User: The target is the HTH-type transcriptional regulator CmtR: MLTCDVRESALARLGRALADPTRCRILVALLDGVCYPGQLASHLGLTRSNVSNHLSCLRGCGLVVASYEGRQVRYALADSHLARALSELVQVVLAVDTGQPCGGEQTTFGDKDDVPASR

The starting minibinder is: GKEEAIKKLAELVERVINGDLKEEILEEAKNIIKELYKEYADAENEDAFDALDFMFFLLFNIRQSDDREEIVELARLLRDVLEELAQ

How does it sit on the target?

Advisor: All structures and binding outcomes here are computed predictions, not measurements. The binder leans mainly on its third helix. Its E46, D50 and D53 form salt bridges with target R48, against which binder F49 and Y37, from helix 2, also rest. Binder F54 and F57 cover the target strands around Y68 and V73, while binder F56, F60 and N61 follow the target helix from S52 to G60. From helix 4, V81 and E84 reach target R71.

User: What does F57A+F60L do to the binder?

Advisor: F57 lies against target R59, A66, S67, Y68 and V73, and F60 against target R59 and G60. Predicted binding is reduced, so the start remains the working design. A57 makes backbone hydrogen bonds to target R59 and Y68, while L60 touches target S56 and R59. Either swap could be responsible.

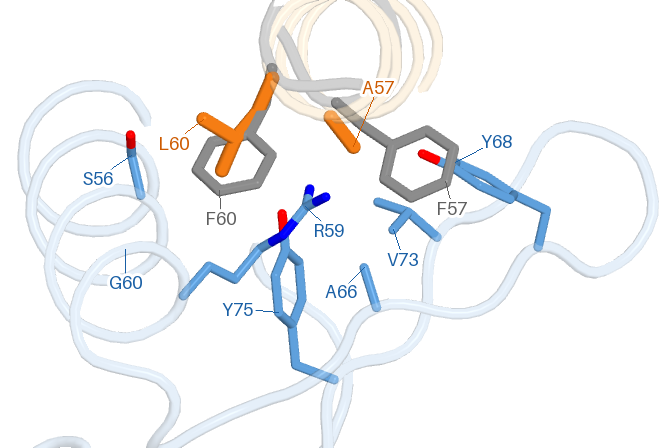
F57A+F60L near target S56, R59 and Y68, with old side chains gray, new ones orange and target residues blue. Throughout, dashed lines are the polar contacts of just the one model drawn; the discussion ignores those that don't recur across predictions.

User: What about K34Y+N61Q?

Advisor: K34 grazes target S49 and N53, and N61 hydrogen-bonds to target R59. This mutant is expected to be a weaker binder and is dropped. Y34 gains a hydrogen bond to target N53 and Q61 keeps the one to R59, so the contacts don't explain the decline.

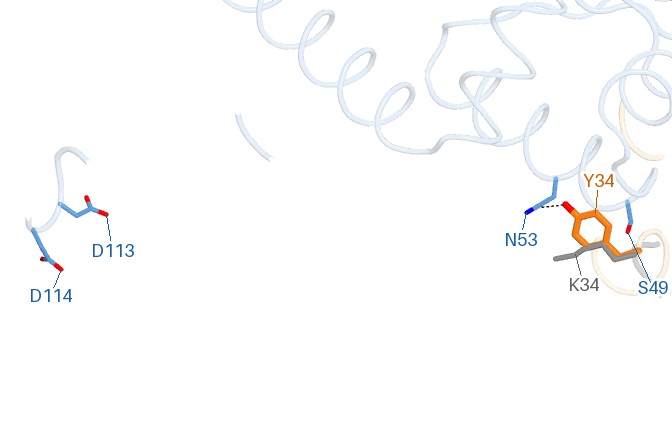
K34Y beside target S49 and N53.

User: And K30A+Y37I+F54Q?

Advisor: K30 has no lasting contact. Y37 rests on target R48 and S49 and hydrogen-bonds to S52, while F54 covers target Y68, R71 and V73. The predicted effect is strongly negative, and the mutant cannot be placed reliably. Losing two aromatic rings may remove too much packing, though no swap is isolated.

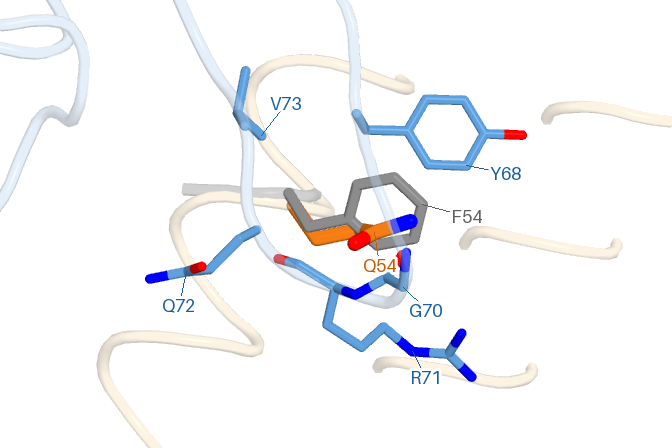
F54Q, overlaid on the earlier pose, near target Y68, R71 and V73.

User: How does E46Y+F60Y fare?

Advisor: E46 pairs with target R48, and F60 sits on target R59 and G60. These swaps are predicted to diminish binding sharply, leaving no dependable binding mode. The missing negative charge is a plausible cause, but the added hydroxyl at position 60 could also contribute.

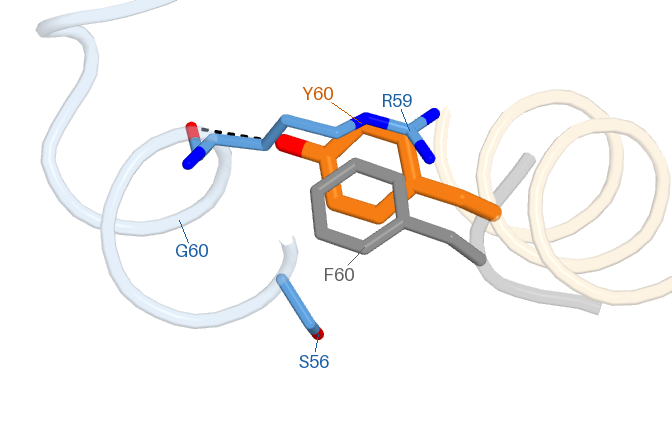
F60Y beside target S56, R59 and G60.

User: What happens with Y37F+F60K?

Advisor: Y37 hydrogen-bonds to target S52, and F60 contacts target R59 and G60. Predicted binding is greatly reduced, with no trustworthy arrangement to inspect. Phenylalanine lacks tyrosine's hydroxyl, and lysine would bring positive charge near target R59, so either might hurt.

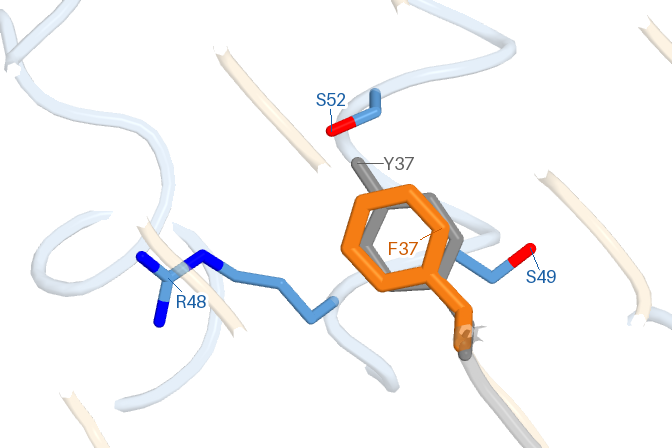
Y37F, superimposed on the earlier pose, with target R48, S49 and S52.

User: And D50R+N61D?

Advisor: D50 forms a salt bridge with target R48, and N61 a hydrogen bond with target R59. Predicted binding is improved, and this becomes the working design. D61 now makes a salt bridge with R59, while R50 only brushes target R48, R71 and Q72. The new charge pair may outweigh the lost one, since binder E46 and D53 still engage R48, but neither swap can be credited alone.

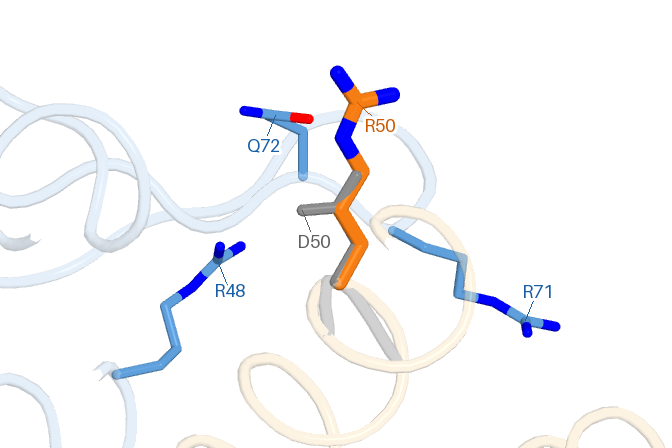
D50R near target R48, R71 and Q72.

User: What does Y37L do by itself?

Advisor: Y37 nestles against target R48, S49 and S52, hydrogen-bonding to the last. The mutant is expected to be a much weaker binder, and its placement is uncertain. This single swap suggests that hydrophobicity is not enough here: the ring, the hydroxyl or both probably matter.

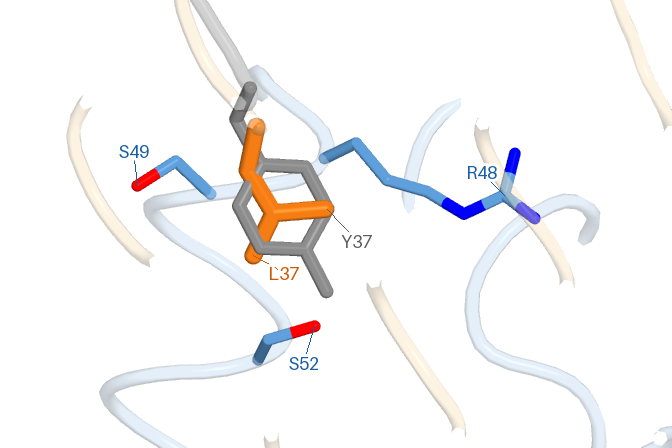
Y37L, laid over the earlier pose, with target R48, S49 and S52.

User: How about K34R+Y37A+F60Y?

Advisor: K34 skims target S49 and N53, Y37 holds target R48, S49 and S52, and F60 covers target S56, R59 and G60. The predicted effect is strongly negative, with no reliable complex. Losing Y37 could be enough, judging by Y37L, although the other swaps may add to it.

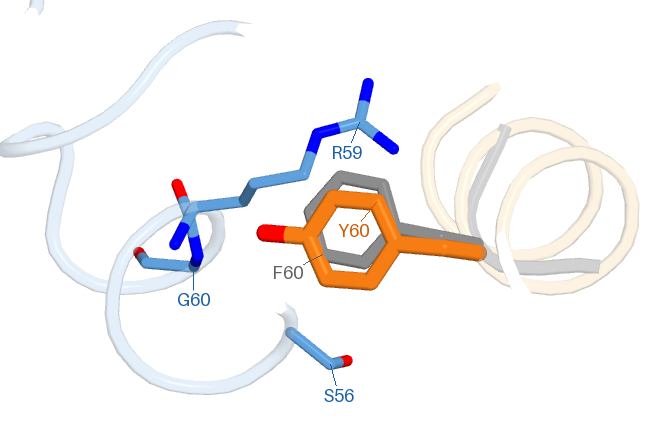
F60Y, overlaid on the earlier pose, near target S56, R59 and G60.

User: And K30R?

Advisor: K30, on helix 2, has no persistent partner on the target. Predicted binding is essentially unchanged, so the working design keeps lysine. R30 reaches target N53 with a hydrogen bond, which may gain little over bonding to water at the interface's edge.

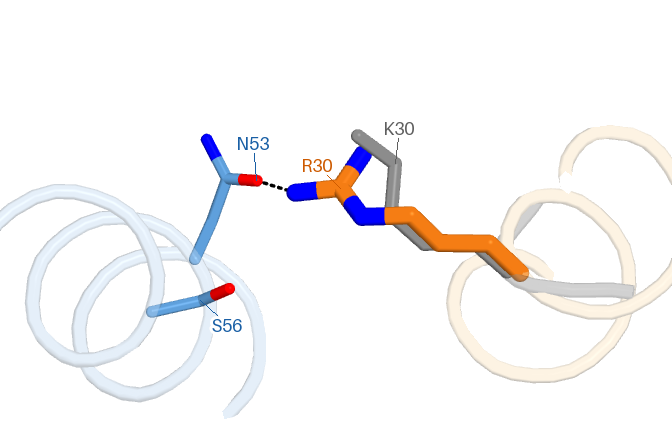
K30R beside target N53 and S56.

User: What about E46S+D53M?

Advisor: Both acids form salt bridges with target R48, and D53 also touches target P37 and hydrogen-bonds to S52. The pair is predicted to diminish binding severely, and no convincing pose emerges. With D50 already replaced, this removes the remaining acidic partners of R48, which probably explains the loss.

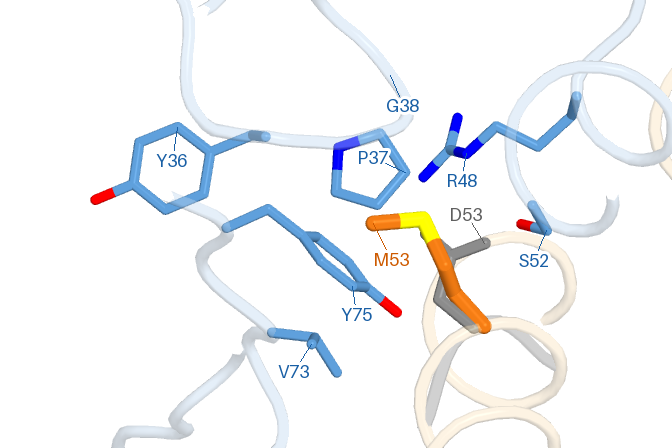
D53M, superimposed on the earlier pose, near target P37, R48 and S52.

User: How does F49L+F54I+Q64M fare?

Advisor: F49 leans on target R48, F54 on target Y68, R71 and V73, and Q64 has no regular contact. The swaps are predicted to boost binding, and all three join the working design. L49 still meets R48, I54 keeps Y68 and R71, and M64 finds no steady partner. Binder V81 and E84 let go of target R71, and binder R50 sits near the like-charged target R48. Smaller hydrophobic side chains may fit better, but the contacts offer no clear explanation.

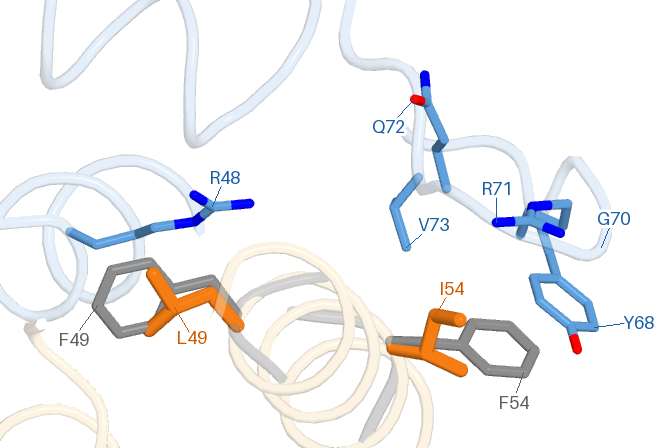
F49L+F54I, with the old binder laid onto the new pose, near target R48, Y68 and R71.

User: And E46L+D47I+D66I?

Advisor: E46 pairs with target R48, while D47 and the loop residue D66 make no lasting contact. Predicted binding is greatly reduced, and the binder's position is unresolved. Every mutant lacking E46 fares this way, pointing to its salt bridge, though each carries other swaps. Removing three acids may also weaken attraction to this arginine-rich site.

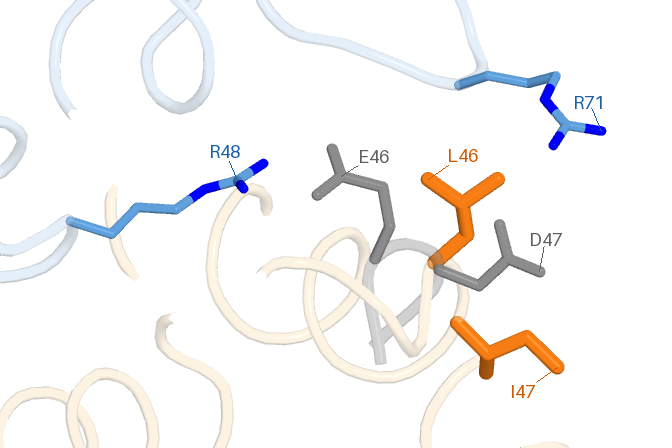
E46L+D47I, overlaid on the earlier pose, with target R48 and R71.

User: What does L49F+F60D do?

Advisor: L49 touches target R48, and F60 spans target S56, R59 and G60. The predicted effect is about neutral, so the working design stands. F49 rests on R48, D60 hydrogen-bonds to S56, and binder K30 and K34 gain hydrogen bonds to target S56 and N53, respectively. Polar contacts may compensate for the lost ring at 60, or the swaps may offset each other.

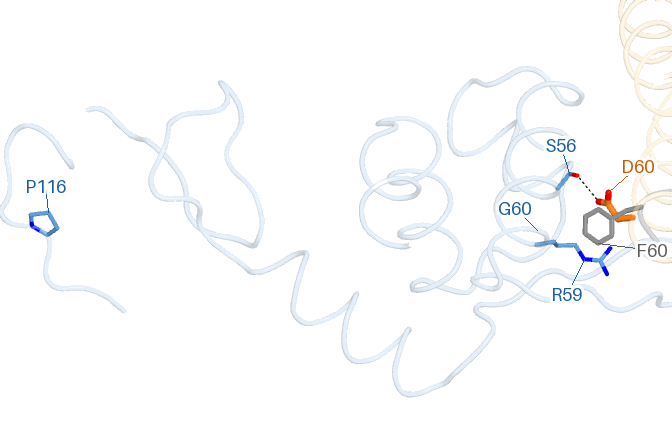
F60D beside target S56, R59 and G60.

User: How about K30Y+S65P?

Advisor: K30 lightly brushes target N53, and S65 sits in a loop without steady contact. This mutant is expected to be a weaker binder and is set aside. Y30 only grazes target S56, and P65 gains no partner. Binder R50 loses a hydrogen bond to target Q72, but that also happens in the neutral L49F+F60D. Proline might strain the loop, though the cause is unclear.

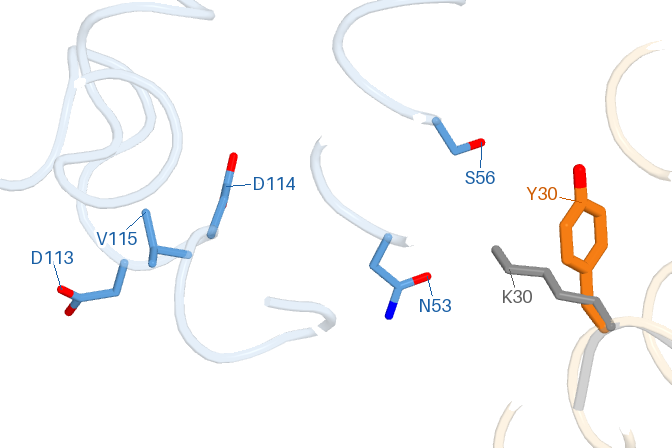
K30Y near target N53 and S56.

User: And F57A by itself?

Advisor: F57 lies against target R59, A66, Y68 and V73. The predicted effect is positive, and the swap enters the working design. A57 touches Y68 and makes backbone hydrogen bonds to R59 and Y68. Target Y68 also gains packing and a backbone hydrogen bond from binder L58, plus a hydrogen bond from binder D61. Removing the bulky ring likely lets Y68 settle against the helix. The decline with F57A+F60L may therefore reflect L60 or the different surrounding sequence.

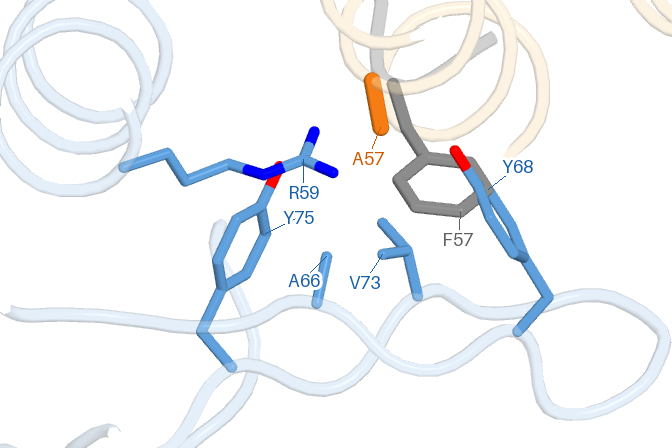
F57A among target R59, A66, Y68 and V73.

User: What happens with K30R+R63K?

Advisor: K30 just reaches target N53, and R63 has no consistent contact. Predicted binding is about unchanged, so neither swap is kept. R30 again hydrogen-bonds to N53, while K63 stays unengaged, suggesting once more that this peripheral bond adds little.

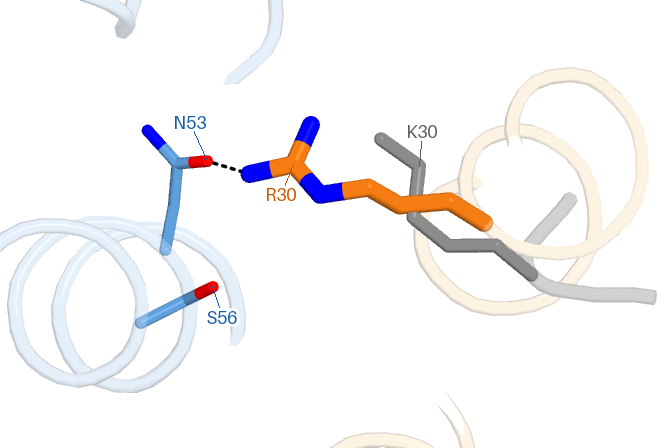
K30R with target N53 and S56.

User: Which design is best overall?

Advisor: The working design carrying F49L+D50R+F54I+F57A+N61D+Q64M. It is expected to be a much stronger binder than the start, and its interface is predicted with confidence.

Its sequence is: GKEEAIKKLAELVERVINGDLKEEILEEAKNIIKELYKEYADAENEDALRALDIMFALLFDIRMSDDREEIVELARLLRDVLEELAQ

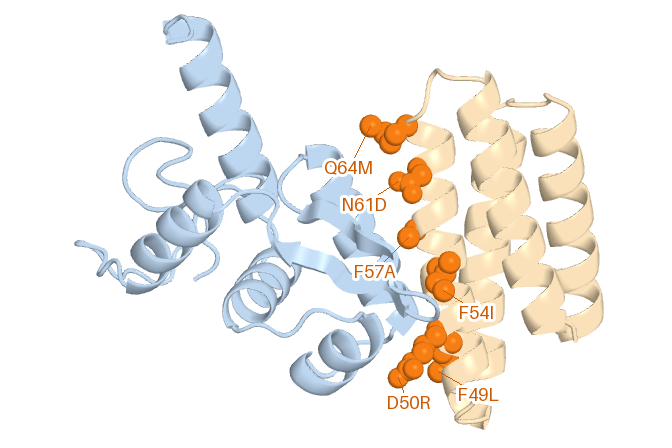
The whole final complex, with the target pale blue, the binder pale orange and side chains that differ from the start as orange spheres.

User: What does this target want from a binder?

Advisor: The predictions favor three anchors. Around target R48, they favor acids at binder 46 and 53, leucine or phenylalanine at 49, and tyrosine at 37, which also hydrogen-bonds to target S52. At target Y68, they favor a small alanine at binder 57, flanked by hydrophobic I54 and L58. At target R59, they favor aspartate at binder 61, though its benefit is seen only together with D50R.

Binder F56 and F60 cover the target helix between the two arginines. F56 is never varied, while position 60 tolerates aspartate alongside L49F. Mutants with leucine, tyrosine or lysine there all have reduced predicted binding, always with other swaps present.

The predictions argue against replacing binder Y37, stripping the acids at 46 and 53, or crowding target Y68 with a ring at binder 57. Extra hydrogen bonds to target N53 bring no evident predicted gain.